User: The target is a peptidase M41 domain-containing protein from Enterobacteriaceae.

Target sequence: MCIHLNLMIFTKIIRGFISAKHEAGHWITGWILEKASKDLVIATTNNGDSYCERNPHPDFVDLEQINSHLGNRIINLLSGAKSESLVCGEFNNEIYIHLIGDYKGAWPDYFMASELFRYYYRSLNPSCRKSFDEEWNLITKKTEEIIKQHELFINSVANEAIRRISGEQSLINFSQADMLNILENHSKGSLTECH

Starting nanobody, numbered sequentially along the chain: EVQLLESGGGEVQPGGSLRLSCAASGFSLRKYFMSWYRQAPGKQREWVSIILLTGFTVYAESVKGRFTISRDNAKNTLYLQMSSLRAEDTAVYYCARLISFFPGGSLELVLYWGQGTLVTVKP

Modelled complex:
């Protein structure tokens, strides 16, 4: 009994930390790009799902609006795995490649980003756009830039999720106001380099 | 090749202190979850402490306030400072690197273990 409880707490810590980094990545890119992010929910057990709430997708009136939103949506979809792979200002490619592999935790996000990119690429002006691979790399680079710029925010959300793990709660909820407060405190200074 | 080598174990009186070290090679320990486990004779291995990717530290309730996990990234070494030791802390202590792959799916844990170092707290 005590051994199972110790293992359960350890598992909640790992699950909560990883999920919090993943969802904080979705949250910050949704916020920075479109102010779309709302509440964030972190599941610490199998009895629930982690997610980032967001505003509904907007209506579009022209191709430029569709193109812009598609680009932002692709960045947002790539952000979870990129956030998880960011450690001490560097992206761990071993972790990232594993996360986006077939039937792994970030495969649905990566698959959808890839499909949306096919439409995004075709929505770019053919006389100005770069090659398919070059445009994909630009999207990836922009995703990495936003995630890296907000590493302290992402880590603060993850640390706060871990602080809130206590006893019997299986879900940890951050209101949009909570998330904005964490973001504001990040802008006031860095407390941690990598230990 | 990933290697973890624990040292610093030994015999100690109740209330005493020890510092365990875990020298890592083949990877940069700051890039992974690093943890300590222990296994008392005839018991299952149990988690003791973890240092998260952010540097945030978490402890099992039985050691909270008495043990401190830390790391020295320049030496690629993990530490466990143990104080106020009790007979129940007698165990082989293991350093572990954790790779965990979870978002959106089942938690997958891959642990790489050191060889262990014995800590004996006299009755």
């Amino acid at each position: 009994m005590c051994i199972h409880l110790n293992l359960m707490i350890f598992t909640k810590i790992i699950r909560g930390f990883i999920s919090a980094k993943h969802e904080a990545g979705h949250w910050i890119t949704g916020w920075i790009l479109e102010k779309a992010s709302k509440d964030l929910v972190i599941a610490t057990t199998n009895n629930g799902d982690s997610y980032c709430e967001r505003n509904p997708h907007p209506d579009f009136v022209d191709l430029e609006q569709i193109n812009s939103h598609l680009g932002n949506r692709i960045i947002n979809l790539l952000s979870g795995a990129k956030s998880e792979s960011l450690v001490c200002g560097e992206f761990n490619n071993e972790i990232y490649i594993h996360l986006i592999g077939d039937y792994k935790g970030a495969w649905p996000d990566y698959f959808m980003a890839s499909e949306l990119f096919r439409y995004y690429y075709r929505s770019l002006n053919p006389s100005c756009r770069k090659s398919f691979d070059e445009e994909w790399n630009l999207i990836t680079k922009k995703t990495e830039e936003i995630i890296k710029q907000h590493e302290l925010f992402i880590n603060s959300v993850a640390n706060e999720a871990i602080r809130r793990i206590s006893g019997e709660q299986s879900l940890i909820n951050f209101s949009q106001a909570d998330m904005l407060n964490i973001l504001e405190n990040h802008s006031k200074g860095s407390l941690t380099e990598c230990h | 090749e990933v290697q973890l080598l624990e040292s610093g174990g030994g015999e100690v009186q109740p209330g005493g202190s020890l510092r365990l070290s875990c020298a890592a090679s083949g990877f940069s320990l700051r890039k992974y979850f690093m943890s300590w486990y222990r296994q008392a004779p005839g018991k299952q291995r149990e988690w003791v402490s973890i240092i998260l990717l952010t540097g945030f530290t978490v402890y099992a309730e039985s050691v909270k306030g008495r043990f401190t996990i830390s790391r020295d990234n320049a030496k690629n070494t993990l530490y466990l400072q143990m104080s106020s030791l009790r007979a129940e802390d007698t165990a082989v202590y293991y350093c572990a690197r954790l790779i965990s792959f979870f978002p959106g799916g089942s938690l997958e844990l891959v642990l790489y273990w050191g060889q262990g170092t014995l800590v004996t707290v006299k009755p």

All structures and binding outcomes here are computational predictions, and none has been measured.

As a first step, is the binder's Tyr32 to Phe variant worse at binding than the starting design?

Expert: No, they are predicted to be comparable. Tyr32, in CDR1, hydrogen bonds to target Glu94. Phe lacks the hydroxyl and makes no lasting target contact, which suggests that this bond contributes little. The starting design remains the current lead.

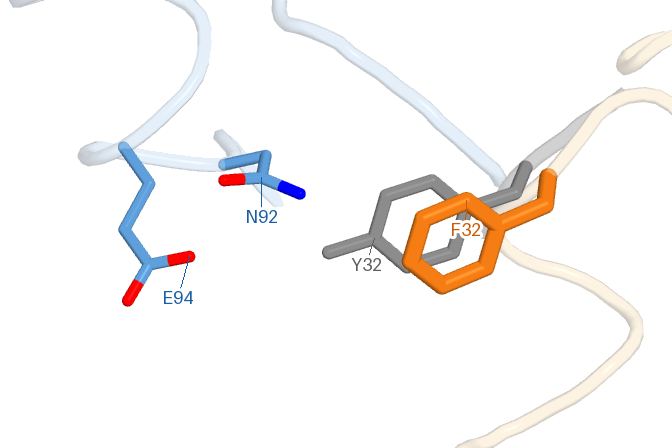
Tyr32 to Phe, with the old side chain in gray, the new one in orange, and target Asn92 and Glu94 in blue. Only one of the repeated predictions is pictured each time, with dashes for its possible hydrogen bonds; the discussion ignores those that don't recur across predictions.

User: If the binder's Phe56 to His mutation were made, would binding suffer?

Expert: Yes, predicted binding would suffer. Phe56, in CDR2, rests against target Asn159, Ile162 and Arg163, while His keeps only Asn159. Binder Trp47 also loses its backbone hydrogen bond to target Asn6 and its contact with Ile13. The smaller, more polar ring probably covers Ile162 poorly, and Phe stays.

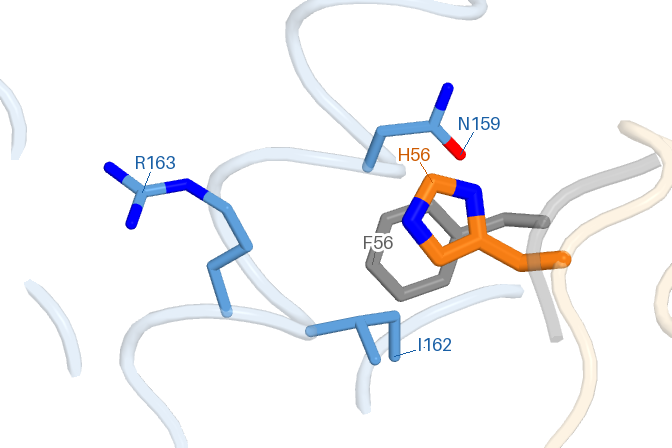
Phe56 to His, with target Asn159, Ile162 and Arg163.

User: Consider Arg30 to Lys in CDR1. Does it raise, lower or preserve binding?

Expert: It preserves predicted binding. Both side chains lie against target Cys88, but Lys gives up the salt bridge that Arg makes with target Glu90. That bridge appears dispensable, perhaps because binder Lys31 also pairs with Glu90. The current lead is unchanged.

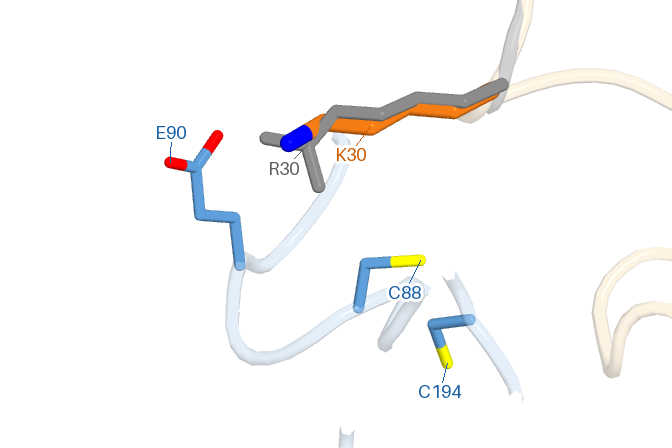
Arg30 to Lys, with target Cys88, Glu90 and Cys194.

User: What is the expected outcome of Phe56 to Glu in CDR2, relative to the current lead?

Expert: Binding is expected to be impaired. Glu forms a salt bridge with target Arg163 but loses the ring's packing against Asn159, Ile162 and Arg163. Binder Arg30 also comes off target Cys88. A charge pair seems a poor trade for nonpolar contact here, so Glu is dropped.

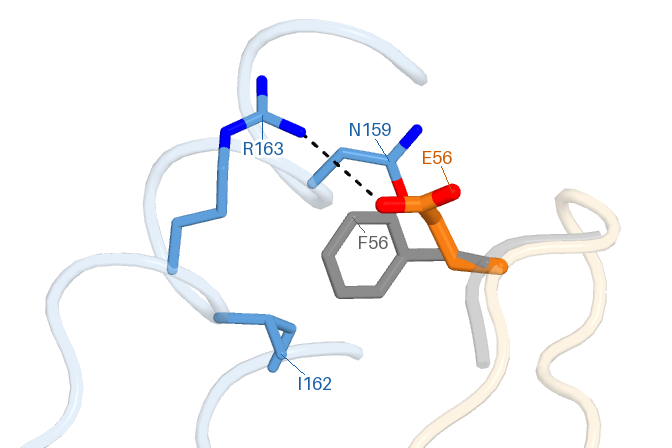
Phe56 to Glu, with target Asn159, Ile162 and Arg163.

User: Does Leu52 to Asp in CDR2 hurt or help binding?

Expert: It hurts predicted binding severely. Leu52 sits in a hydrophobic patch formed by target Ile13, Phe17 and Ile162. With Asp, the binder cannot be placed reliably on the target, so there are no new contacts to interpret. The likely cause is the cost of burying a charge among nonpolar side chains. Leu stays.

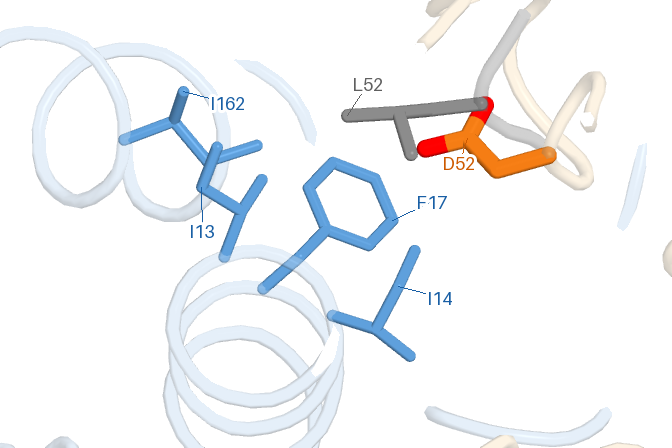
Leu52 to Asp, with target Ile13, Ile14, Phe17 and Ile162.

User: Does Pro103 to Asp in CDR3 weaken the interaction?

Expert: No, the modelled interaction tightens. Pro103 only grazes target Gly105, whereas Asp makes a salt bridge with target Lys104. Binder Leu107 also shifts from target Thr11 to Arg15. The gain plausibly comes from adding a charge pair where there is little packing to lose, though replacing proline may also let the loop adjust. This variant becomes the current lead.

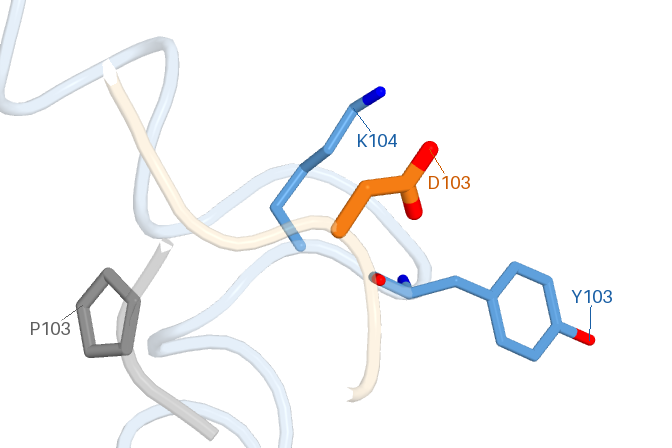
Pro103 to Asp, with the old binder overlaid on the new pose beside target Tyr103 and Lys104.

User: Is the binder's Phe102 to Glu variant worse at binding than this new lead?

Expert: Yes, it is predicted to be worse. Phe102, in CDR3, presses against target Arg15 and Ile18, and its backbone hydrogen bonds to that of target Gly105. Glu trades these for a salt bridge with Arg15 and a hydrogen bond to target Ser19. Contacts appear elsewhere, including binder Tyr37 on target Phe10, but the backbone bond between binder Gly104 and target Tyr103 breaks. The gains apparently cannot replace the ring's packing and the loop's backbone bonds, so Phe stays.

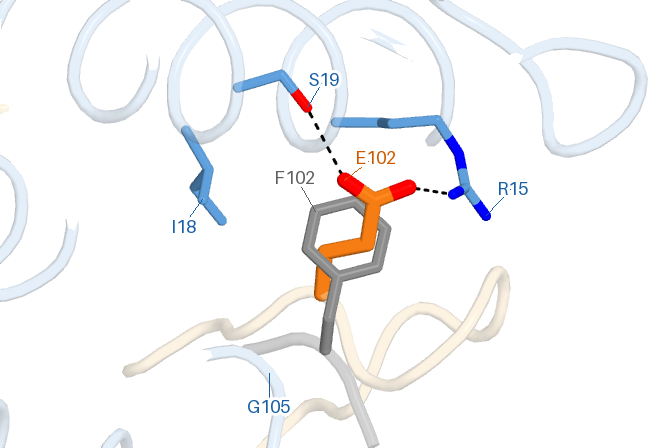
Phe102 to Glu, with target Arg15, Ile18, Ser19 and Gly105.

User: If Phe101 to Asp were made in CDR3, would binding suffer?

Expert: Yes, computed binding would suffer. Phe101 leans on target His98. Asp keeps that contact, adds a hydrogen bond to it and pairs with target Lys104. However, binder Asp103 loses its own bridge to Lys104, and binder Gly104 loses its bond to target Tyr103. The aspartates may compete for the lysine, and new contacts with target Phe10 and Arg15 do not compensate. The mutation is dropped.

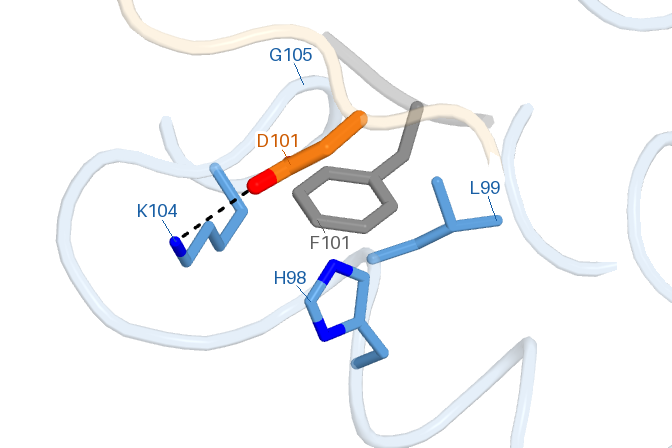
Phe101 to Asp, with target His98, Leu99, Lys104 and Gly105.

User: Consider Leu107 to Ile in CDR3. Does it raise, lower or preserve binding?

Expert: It lowers predicted binding. Leu107 spans target Ile14 and Arg15, while Ile reaches only Arg15. Branching closer to the backbone seems to cost the hydrophobic contact, and a new backbone hydrogen bond from binder Gly105 to target Arg15 does not offset it. Leu stays.

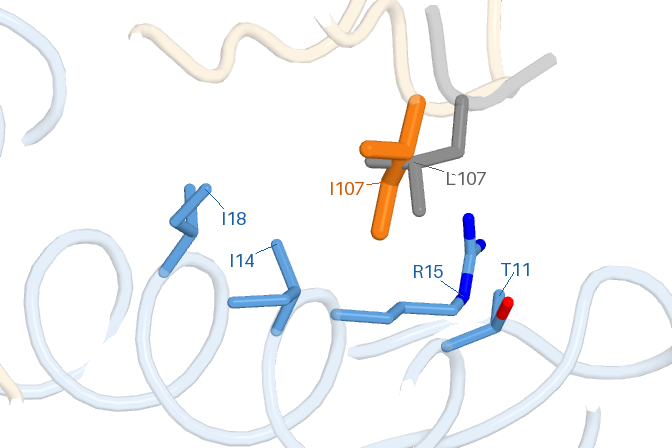
Leu107 to Ile, with target Thr11, Ile14, Arg15 and Ile18.

User: What is the expected outcome of Leu52 to Ile in CDR2?

Expert: Binding is expected to be weaker than the current lead's. Ile holds on to target Phe17 but loses Ile13 and Ile162. Framework contacts around target Asn6 rearrange, binder Phe56 leaves target Asn159, and binder Leu98 leaves target Ile14. Since Ile is also hydrophobic, this patch appears to select for shape as well. Leu52 is kept.

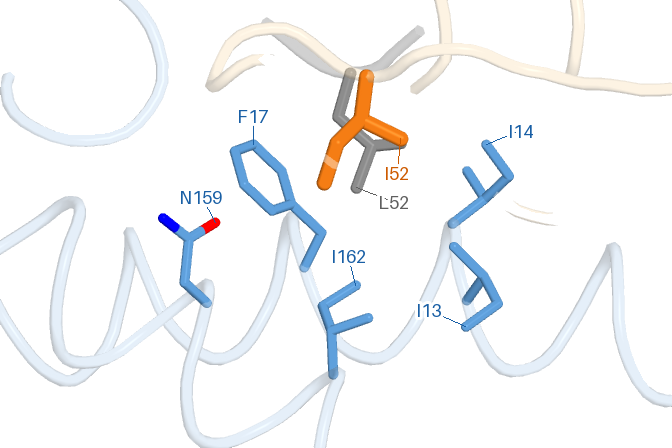
Leu52 to Ile, with target Ile13, Ile14, Phe17, Asn159 and Ile162.

User: Does Ser106 to Asp in CDR3 hurt or help?

Expert: Neither, according to the prediction. Ser and Asp both lack a persistent target contact, so the added charge apparently finds no partner. The current lead keeps Ser.

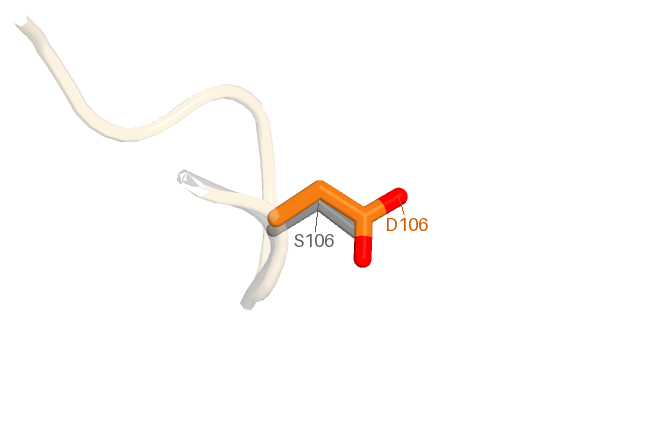
Ser106 to Asp, with no target residue close enough to draw.

User: Does Ile50 to Val in CDR2 weaken the interaction?

Expert: No, the modelled interaction is essentially unaffected. Both side chains touch target Phe10, so the extra carbon of Ile seems unnecessary. With nothing gained, Ile stays.

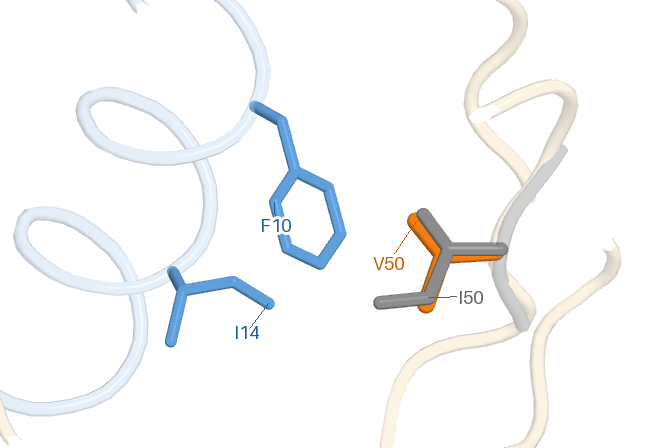
Ile50 to Val, with target Phe10 and Ile14.

User: Is the binder's Phe102 to Asp variant worse at binding than the current lead?

Expert: Yes, it is predicted to be worse. Asp retains the backbone bond to target Gly105 but loses the packing against Arg15 and Ile18. Binder Gly104 again parts from target Tyr103, while binder Leu98 moves from target Ile14 to Phe10 and binder Leu107 picks up target Thr11. Together with the Glu result, this suggests that the position needs nonpolar bulk despite the nearby arginine. Phe stays.

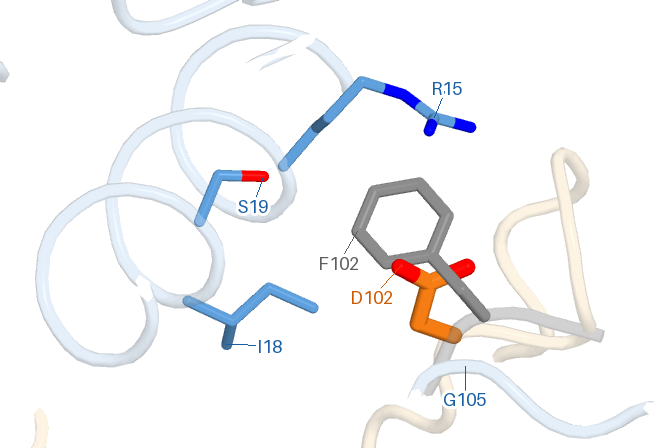
Phe102 to Asp, with target Arg15, Ile18, Ser19 and Gly105.

User: If Phe56 to Leu were made in CDR2, would binding suffer?

Expert: No, predicted binding would actually improve. Leu keeps the contacts with target Asn159 and Ile162 and lets go of Arg163. His and Glu both lose Ile162, so hydrophobic contact there looks like the important feature. The contacts alone do not explain why Leu surpasses Phe. The current lead now carries Leu56 alongside Asp103.

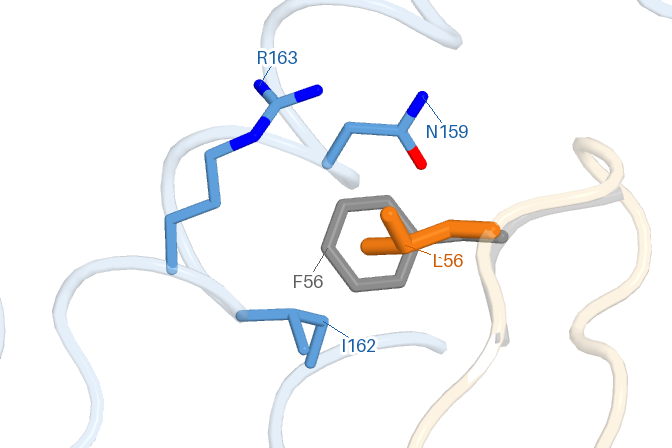
Phe56 to Leu, with target Asn159, Ile162 and Arg163.

User: Consider Ser106 to Asp on this new lead. Does it raise, lower or preserve binding?

Expert: It preserves predicted binding. As in the earlier step, neither side chain settles against the target, and the mutation is not carried forward.

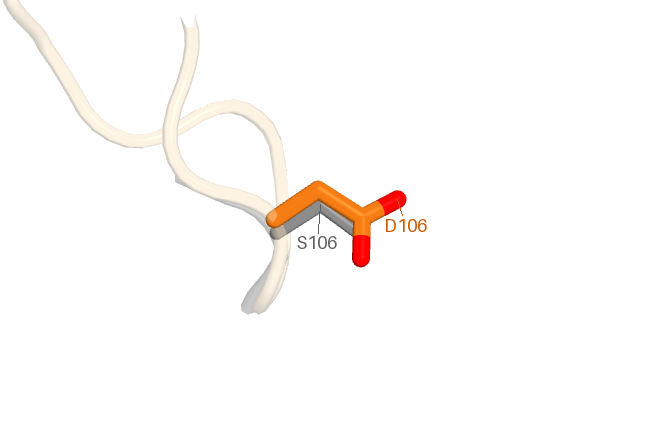
Ser106 to Asp, with no target residue near enough to show.

User: What is the expected outcome of the binder's Gly105 to Arg mutation?

Expert: Binding is expected to be comparable to the current lead's. This CDR3 glycine only brushes target Arg15. Arg reaches out to form a salt bridge with target Asp49 and a hydrogen bond to the backbone of Asn46, while binder Asn73 loses its bond to the backbone of target Cys194. That loss, or the cost of ordering a long side chain, may cancel the gain. Gly stays.

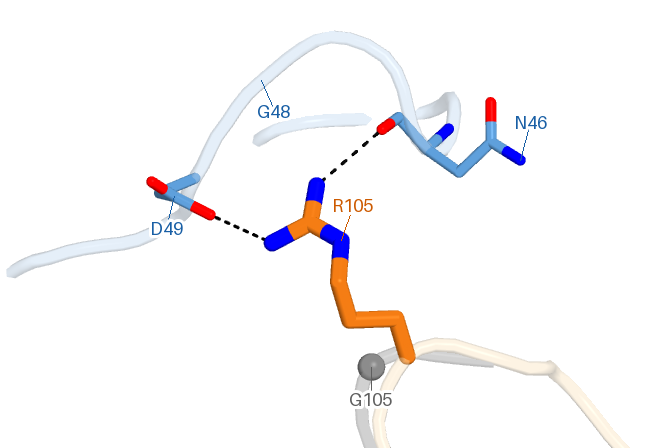
Gly105 to Arg, with target Asn46, Gly48 and Asp49.

User: Does Phe101 to Asp weaken the interaction now that the binder has Leu56?

Expert: Yes, it weakens the modelled interaction. Where Phe simply rests on target His98, Asp touches His98 and Lys104 and hydrogen bonds to His98 and the backbone of target Gly105. Meanwhile, binder Asp103 loses its packing against Lys104, and binder Asn73 loses its bond to target Cys194. In both settings, Asp101 removes the ring and disturbs Asp103, either of which could explain the decline. Phe stays.

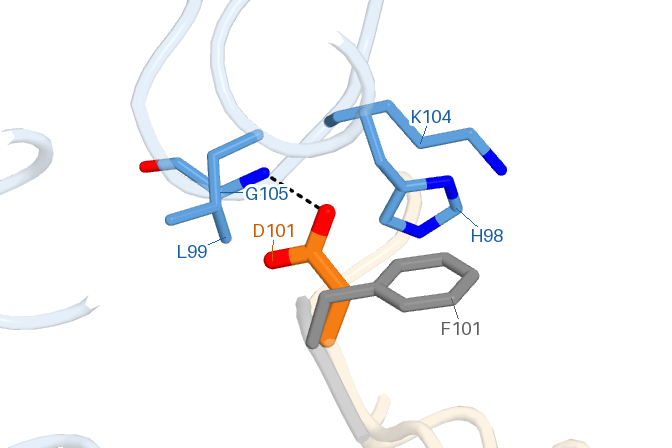
Phe101 to Asp, with target His98, Leu99, Lys104 and Gly105.

User: Which design comes out best overall?

Expert: The nanobody carrying Pro103 to Asp and Phe56 to Leu. It is predicted to bind far better than the starting design, and its interface is modelled with confidence.

Final sequence: EVQLLESGGGEVQPGGSLRLSCAASGFSLRKYFMSWYRQAPGKQREWVSIILLTGLTVYAESVKGRFTISRDNAKNTLYLQMSSLRAEDTAVYYCARLISFFDGGSLELVLYWGQGTLVTVKP

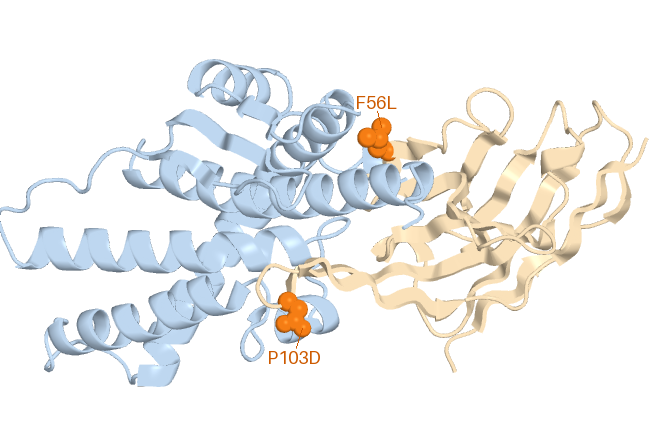
The whole final complex, with the target in pale blue, the binder in pale orange, and binder Leu56 and Asp103 as orange spheres.

User: What does this target want from a binder?

Expert: The predictions favor well-fitted hydrophobic side chains over the helical surface formed by target Phe10, Ile13, Ile14, Phe17, Ile18 and Ile162. On the binder, that means Leu at 52, 56 and 107 and Phe at 102, with either Ile or Val at 50. Binder Phe33, Trp47, Leu53 and Thr54 also cover this surface, though no step tests them. Toward target His98 and Lys104, the favored pairing is binder Phe101 against the histidine and Asp103 beside the lysine.

The predictions disfavor acids at binder positions 56, 101, 102 and especially 52, as well as His at 56 and even Ile at 52 or 107. They are indifferent to the mutations tried at 30, 32, 105 and 106. Overall, they favor protecting the existing packing and adding a complementary charge only where little contact is given up.